User: Which surface of this pentapeptide repeat-containing protein from Hyphomicrobiales does my 94-residue minibinder cover?

Target: MTQAARSAAPREFKIDLSGTFIRRTDLSNADLEGADFRGADCAFVNFRGANMRDAKLDGANLRGADFTGARNLTRTQIATAIVDERTILPDDLGD

Starting binder: NSPLNYLIKKDGIRVFIILPAGERLTPELERLADKLAQMLIKLAEEGKVTDENVEKAKDEVQRLLDEKGIPRKLIVVFKIDPKTGNATFAIIVN

The two are predicted to dock like this:
Amino acid sequence: MTQAARSAAPREFKIDLSGTFIRRTDLSNADLEGADFRGADCAFVNFRGANMRDAKLDGANLRGADFTGARNLTRTQIATAIVDERTILPDDLGD
Amino acid sequence: NSPLNYLIKKDGIRVFIILPAGERLTPELERLADKLAQMLIKLAEEGKVTDENVEKAKDEVQRLLDEKGIPRKLIVVFKIDPKTGNATFAIIVN
């Protein structure tokens, strides 16, 4: 068992993938609540079914990314991200 | 339900463990994820974080999961801060 600095309460940390090159990575169904993707290269990433609540996407490259069935994604979250015609948004994109 | 992702830190090295929403690590999966985290930390401490070495570490632990009949797939992504050399890894359990 590693000497992990685990929190006693859930969600006391923020996943930091900001600026990361993660093109074509399979993040399907992942719990990405509050995760920081600002400035990350997420082109063609599989976000199918992922929990996107409060994920930060400012400046992220989302060209070709697949959000089919992604949960809790809002229009505001993607407003400052880079998308193109190949980006697939979920049917229930919130406001 | 609340996700149970967690973070392992050592000095300037961070390893996030990312789970499907609503899932908790079983003790066995936790032990194997921690093993992979320690292998990644060692690579960072030795200045050996490359795509090849990260993939080899992931493959070793994936073989252990397969051996134990655990039907989970591991994916590792990383970044190195160019100013500090600090590594950040995410282990995605799919």
């Amino acid at each position: 068992m590693t000497q992990a600095a685990r929190s006693a309460a859930p969600r006391e940390f923020k996943i930091d993938l900001s600026g990361t090159f993660i093109r074509r990575t399979d993040l399907s169904n992942a719990d990405l609540e509050g995760a920081d993707f600002r400035g990350a290269d997420c082109a063609f990433v599989n976000f199918r079914g992922a929990n996107m609540r409060d994920a930060k996407l400012d400046g992220a490259n989302l060209r070709g990314a697949d959000f089919t069935g992604a949960r809790n994604l809002t229009r505001t979250q993607i407003a400052t991200a880079i998308v193109d015609e190949r980006t697939i948004l979920p049917d229930d994109l919130g406001d | 339900n609340s996700p149970l992702n967690y973070l392992i830190k050592k000095d300037g090295i961070r390893v996030f463990i990312i789970l499907p929403a609503g899932e908790r690590l079983t003790p066995e999966l936790e032990r194997l994820a921690d093993k992979l985290a320690q292998m990644l930390i060692k690579l960072a401490e030795e200045g050996k974080v490359t795509d090849e070495n990260v993939e080899k570490a992931k493959d070793e632990v994936q073989r252990l999961l397969d051996e134990k009949g655990i039907p989970r797939k591991l994916i590792v992504v990383f970044k190195i801060d160019p100013k500090t050399g600090n590594a950040t890894f995410a282990i995605i359990v799919n």

Reply: Mostly loops toward the N-terminus of the target sequence, where hydrophobic Phe13, Ile15 and Leu32 lie among charged Arg6, Asp16 and Asp31. All structures and outcomes here are computed predictions, untested by experiment.

User: Binder loop residue Ala21 touches target Asp31 and shares a backbone hydrogen bond with Asn29. Would Ala21Ser bind less well than the start?

Reply: No, it is predicted to bind far better, and becomes the reference on which further mutations are made. Serine keeps the backbone bond and adds a hydrogen bond to target Arg71, which probably anchors the loop.

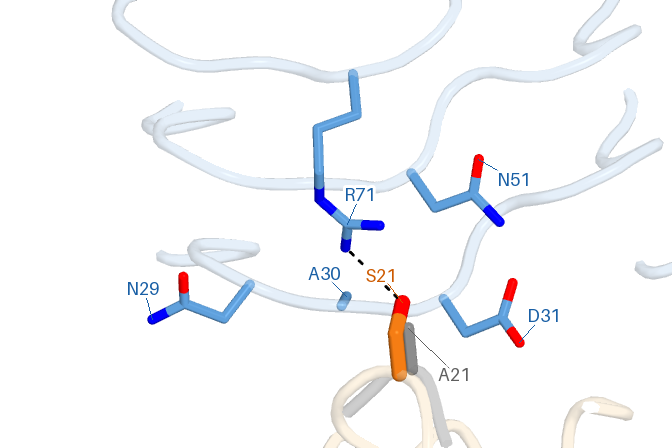
Ala21Ser, old side chain gray and new orange, with target Asn29, Asp31 and Arg71 in blue. Here and below, any dashes link polar atoms that lie close in one sampled model; the discussion ignores those that don't recur across predictions.

User: Binder helix residue Asp34 paired with target Arg6 initially, but has no stable contact in the reference. Before I order Asp34Thr, does it hurt binding?

Reply: Yes, predicted binding suffers badly. Threonine has no lasting partner either, so the contacts don't explain the loss.

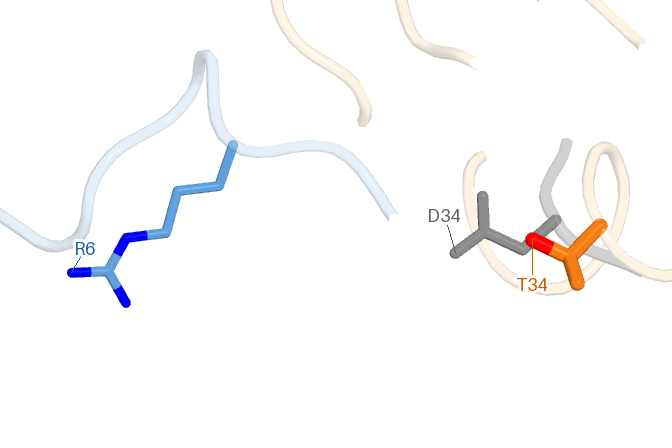
Asp34Thr with target Arg6.

User: In the binder, Tyr6 grazes target Phe13, Leu7 rests against it, and Asp11 has no partner. Would Tyr6Leu/Leu7Val/Asp11Leu strengthen binding?

Reply: No, it is expected to weaken sharply. Only Val7 of the three meets Phe13, the binder shifts, and its Asn5 loses a hydrogen bond to target Asp31. The smaller strand residues may seat poorly, but no single mutation can be blamed.

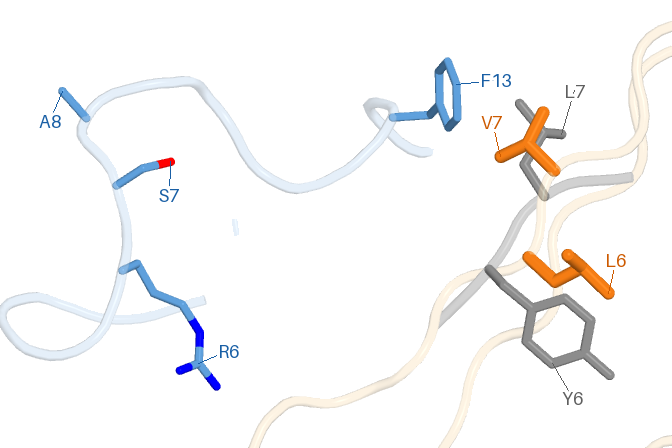
Tyr6Leu and Leu7Val with target Arg6 and Phe13.

User: Binder loop residue Leu4 makes no persistent target contact. Is binding enhanced by Leu4Gly?

Reply: Yes, predicted binding is enhanced, and this design becomes the reference. Glycine adds no contact, and binder Pro3 leaves target Asp31. The contacts offer no explanation, though a more flexible loop might settle more easily.

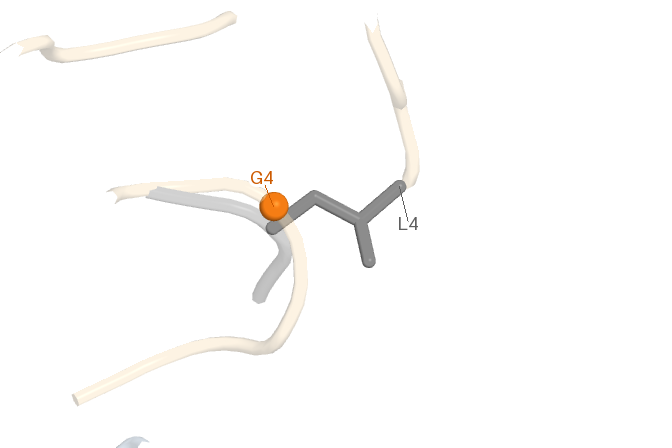
Leu4Gly, with no target residue close enough to draw.

User: The binder's terminal Asn94 brushes target Asp26 and Ser28. Give me a call on Asn94Gln: keep, cut, or indifferent?

Reply: Indifferent; modelled binding is flat, so Asn94 stays. The longer glutamine lies against Asp26 and hydrogen-bonds to its backbone, perhaps only replacing bonds to water.

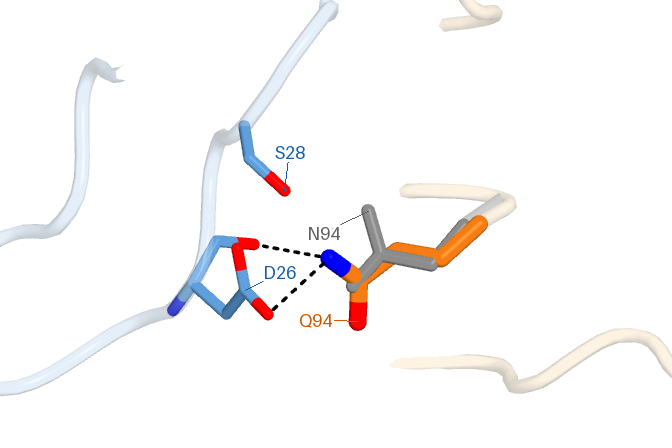
Asn94Gln with target Asp26 and Ser28.

User: Binder Asn1 skims target Glu33, strand residue Phe16 covers target Phe13 through Asp16, and helix residue Glu30 forms a salt bridge with target Arg6. Would Asn1Ser/Phe16Val/Glu30Asp bind any differently?

Reply: Yes, far more weakly in the prediction. Ser1 grazes target Arg11, Asp30 loses Arg6, and Val16 reaches only Phe13 and Ile15. Binder Arg14 also loses its salt bridge to Asp16. Removing the broad ring is a plausible cause, though not isolated here.

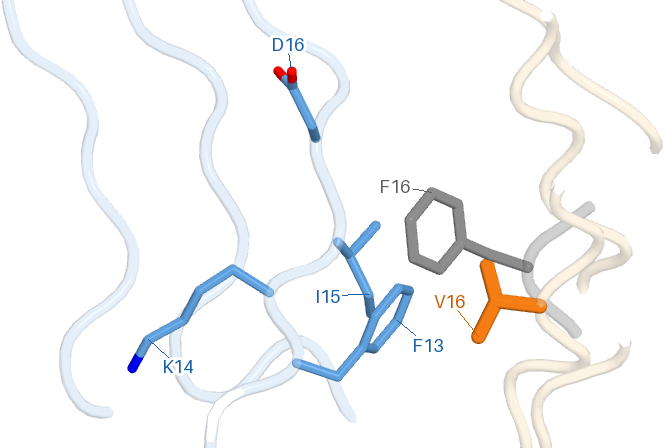
Phe16Val with target Phe13, Lys14, Ile15 and Asp16.

User: Binder Leu7 touches target Phe13 and pairs backbones with Ser7. Would Leu7Tyr bind less well than the reference?

Reply: Yes, it is predicted to bind less well. Tyrosine keeps both contacts and adds a hydrogen bond to Ser7, but binder Tyr6 comes off target Ala8. The larger ring may disturb neighboring packing.

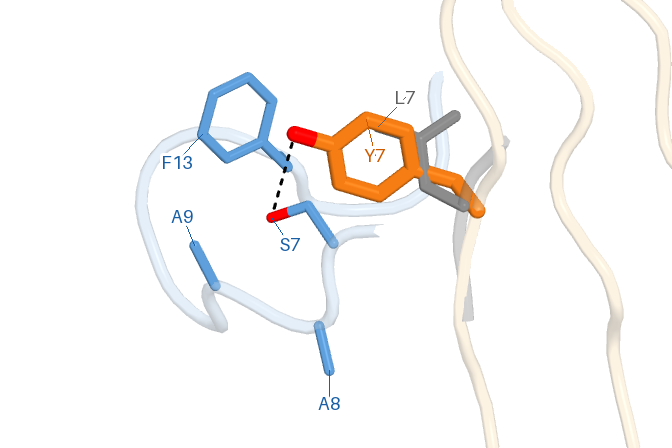
Leu7Tyr with target Ser7, Ala8 and Phe13.

User: Binder strand residue Ile75 lies against target Asp26. Before I order Ile75Lys, does it hurt?

Reply: Yes, computed binding suffers. Lysine forms no salt bridge with Asp26 and merely brushes target Thr25, so it apparently gives up packing for nothing in return.

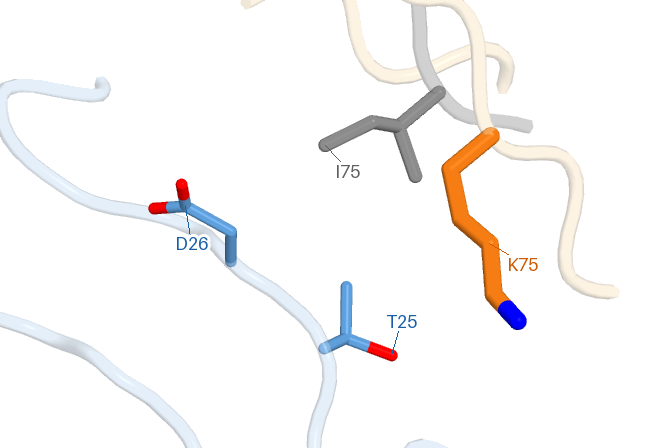
Ile75Lys with target Thr25 and Asp26.

User: Binder Glu30 has that salt bridge to target Arg6. With Glu30Gln, would binding get stronger?

Reply: No, it is expected to stay about the same, and the reference stands. Neutral glutamine lets go of Arg6, suggesting that the bridge contributes little.

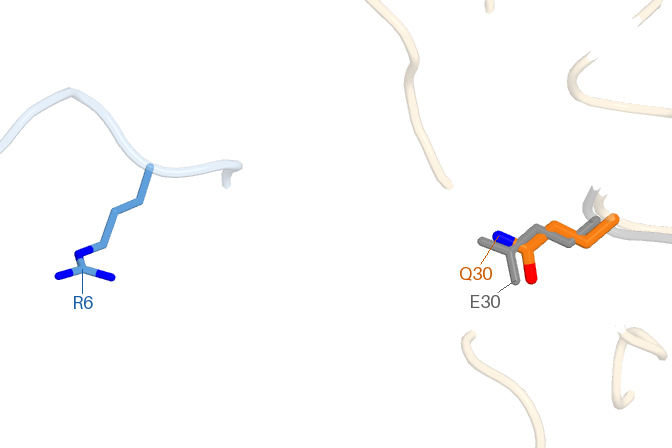
Glu30Gln with target Arg6.

User: Binder strand residue Ile8 also rests on target Arg6. Does Ile8Arg enhance binding?

Reply: No, predicted binding is greatly diminished. The new arginine still touches Arg6, bringing two positive charges together. Repulsion probably explains why the binder shifts and loses hydrogen bonds to target Ser7 and Asp31.

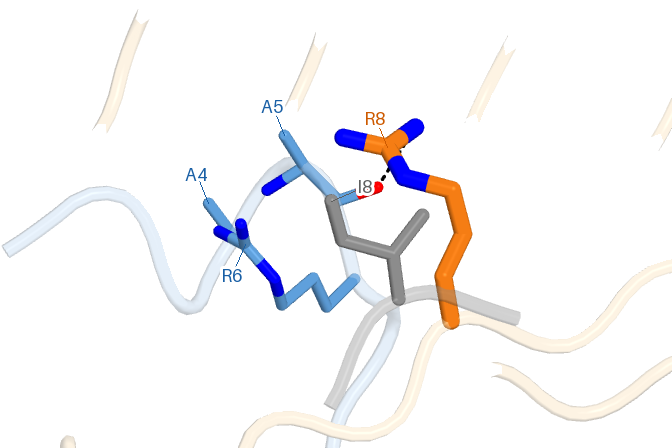
Ile8Arg with target Ala4, Ala5 and Arg6.

User: Binder Phe16 spans target Phe13 through Asp16. Is Phe16Tyr a keep, a cut, or indifferent?

Reply: Indifferent; computed binding is level, so phenylalanine stays. Tyrosine covers the same stretch and hydrogen-bonds to the backbone of target Lys14 and Asp16. The shared ring seems to matter more than the hydroxyl.

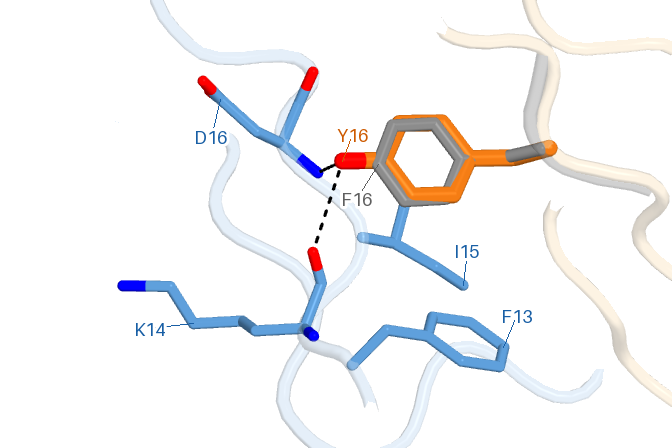
Phe16Tyr with target Phe13 through Asp16.

User: Binder Asn5 hydrogen-bonds to target Asp31's backbone, Ile75 meets target Asp26, and binder Glu45 has no partner. Would Asn5Met/Glu45Asp/Ile75Gln change binding?

Reply: Yes, it is predicted to be much weaker. Met5 trades the hydrogen bond for contact with target Phe13 and Ile15. Gln75 touches Asp26 and bonds to its backbone, while Asp45 stays unengaged. Losing the loop's polar anchor or the branched isoleucine could be responsible.

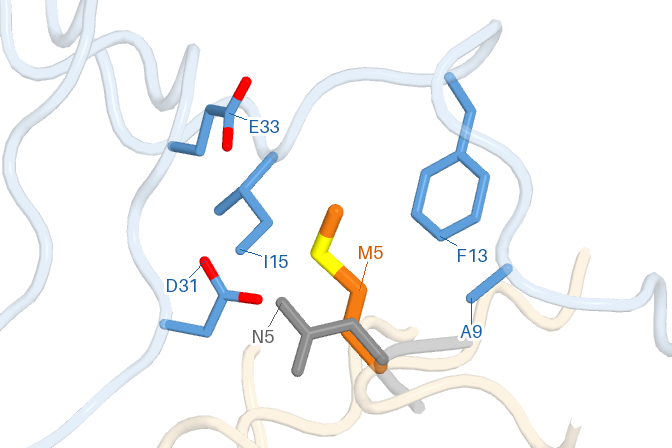
Asn5Met with target Phe13, Ile15 and Asp31.

User: Binder Asn5 and Phe16 hold those same contacts, and Phe78 skims target Thr20. Would Asn5His/Phe16Trp/Phe78Asn bind less well?

Reply: Yes, far less well, as modelled. His5 keeps the Asp31 bond and touches target Ile15, and Asn78 still skims Thr20. Trp16 covers Phe13 through Ile15, but both it and binder Arg14 lose target Asp16. Tryptophan may be too bulky, although the other mutations could contribute.

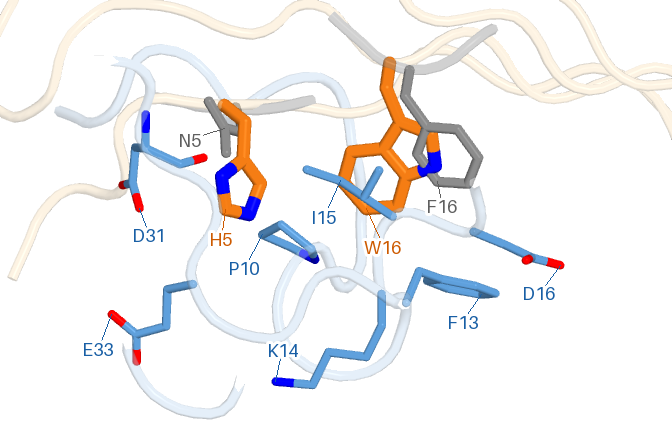
Asn5His and Phe16Trp with target Phe13, Ile15, Asp16 and Asp31.

User: Binder loop residue Ser2 touches and hydrogen-bonds to target Asp31. Before Ser2Lys goes on the order sheet, does it hurt?

Reply: No, it is predicted to be essentially neutral, and Ser2 stays. Lysine holds no stable contact, so that bond looks dispensable.

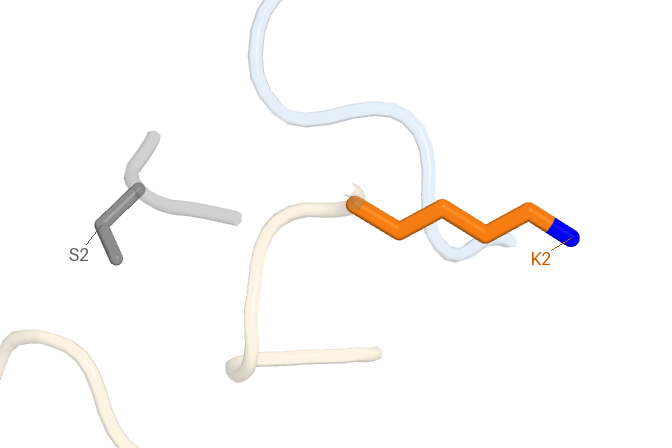
Ser2Lys, with the old binder laid onto the new pose and no target residue close enough to draw.

User: Returning to binder Phe16, over target Phe13 through Asp16, would Phe16Asn make binding stronger?

Reply: No, modelled binding weakens greatly. Asparagine touches target Ile15 and Leu17 and bonds to Asp16's backbone, but leaves Phe13 and Lys14, and the binder shifts. A small polar group apparently cannot replace the aromatic surface.

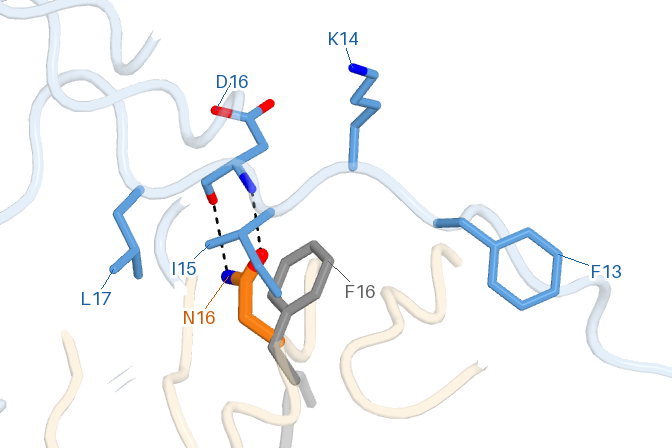
Phe16Asn with target Phe13 through Leu17.

User: Binder Ser21 bonds to target Asn29 and Arg71, Glu30 pairs with target Arg6, and binder Lys56 has no partner. Is binding enhanced by Ser21Val/Glu30Arg/Lys56Arg?

Reply: Yes, predicted binding is enhanced, making this the reference. Val21 keeps the Asn29 backbone bond and nestles against target Asp31, Asn51 and Arg71, while neither new arginine holds a contact. Valine's broader packing may outweigh serine's hydrogen bond, but its effect isn't isolated.

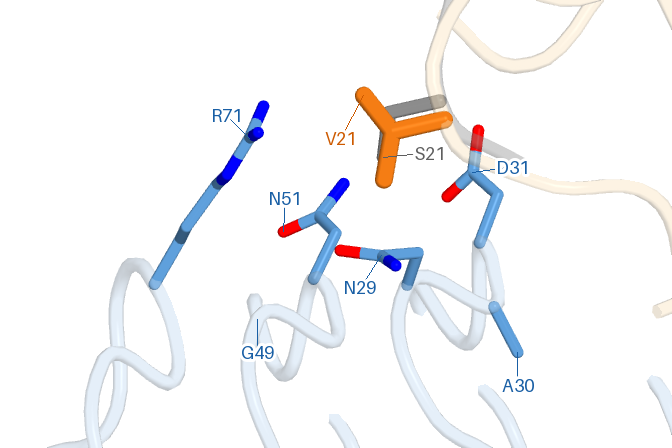
Ser21Val with target Asn29, Asp31, Asn51 and Arg71.

User: Binder Pro20 sits against target Asn29. What is the call on Pro20Thr: keep, cut, or indifferent?

Reply: Cut; computed binding worsens severely. Threonine still meets Asn29, so the contacts don't account for it. Proline's rigidity may hold this loop in shape.

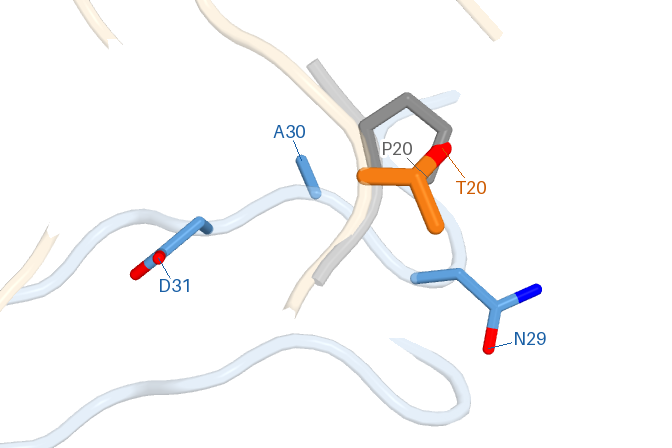
Pro20Thr with target Asn29, Ala30 and Asp31.

User: Binder Phe16 still covers target Phe13 through Asp16. Would Phe16Tyr bind any differently from this reference?

Reply: No, essentially no differently in the prediction, so it isn't adopted. Tyrosine again adds hydrogen bonds to the target backbone, possibly offset by binder Arg14 losing its salt bridge to Asp16.

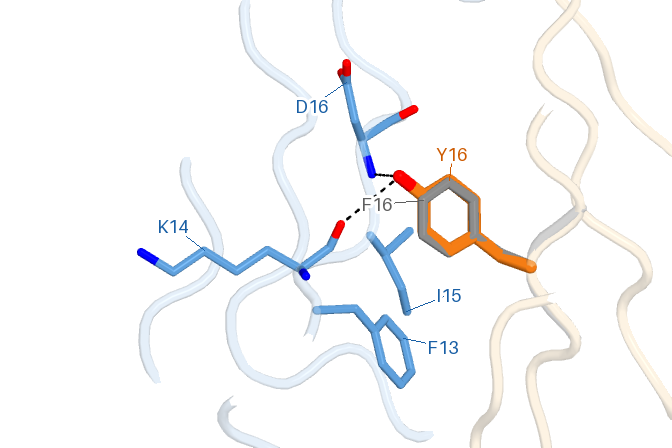
Phe16Tyr with target Phe13, Lys14, Ile15 and Asp16.

User: Binder Arg14 bridges to target Asp16, Leu19 pairs backbones with target Asp31, and Ile75 touches target Thr25 and Asp26. Would Arg14Lys/Leu19His/Ile75Leu bind less well?

Reply: Yes, it is expected to bind far less well. The new lysine loses Asp16, His19 keeps the backbone bond, and Leu75 retains only Asp26. Binder Pro20 also leaves target Asn29. The lost bridge and looser packing may both contribute.

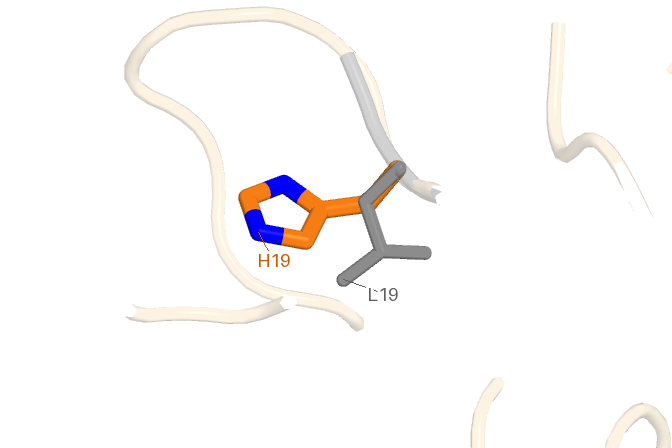
Leu19His, with no target residue close enough to draw.

User: Which design comes out best overall?

Reply: The one carrying Leu4Gly/Ala21Val/Glu30Arg/Lys56Arg. It is predicted to bind far better than the start, with a confidently modelled interface.

Its sequence: NSPGNYLIKKDGIRVFIILPVGERLTPELRRLADKLAQMLIKLAEEGKVTDENVERAKDEVQRLLDEKGIPRKLIVVFKIDPKTGNATFAIIVN

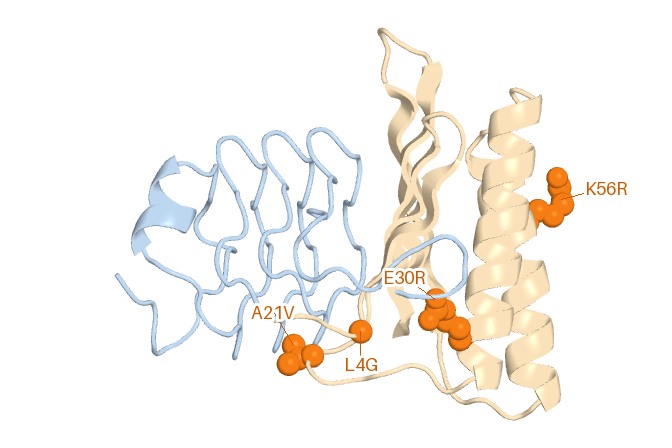
The final complex, target pale blue and binder pale orange, with side chains that differ from the start as orange spheres.

User: What does this target want from a binder?

Reply: The predictions favor phenylalanine or tyrosine at binder position 16, over target Phe13 through Asp16, with binder Arg14 and Lys79 pairing with Asp16. They also favor a loop at 19 to 21 that bonds to the backbone of target Asn29 and Asp31, with proline at 20 and a small side chain at 21 that reaches target Arg71, as serine and valine do.

Leucine at binder position 7 and isoleucine at 8 and 75 fare better than the replacements tried. Binder Asn5 supplies a hydrogen bond, though it changes only alongside other mutations, and Ile18, Val77, Ala90 and Ile92 add hydrophobic packing but are never varied.

The predictions argue against small residues at 16, positive charge at 8 beside target Arg6, and threonine in place of Pro20 or Asp34. Extra hydrogen bonds alone are no dependable gain, so preserve the packing first.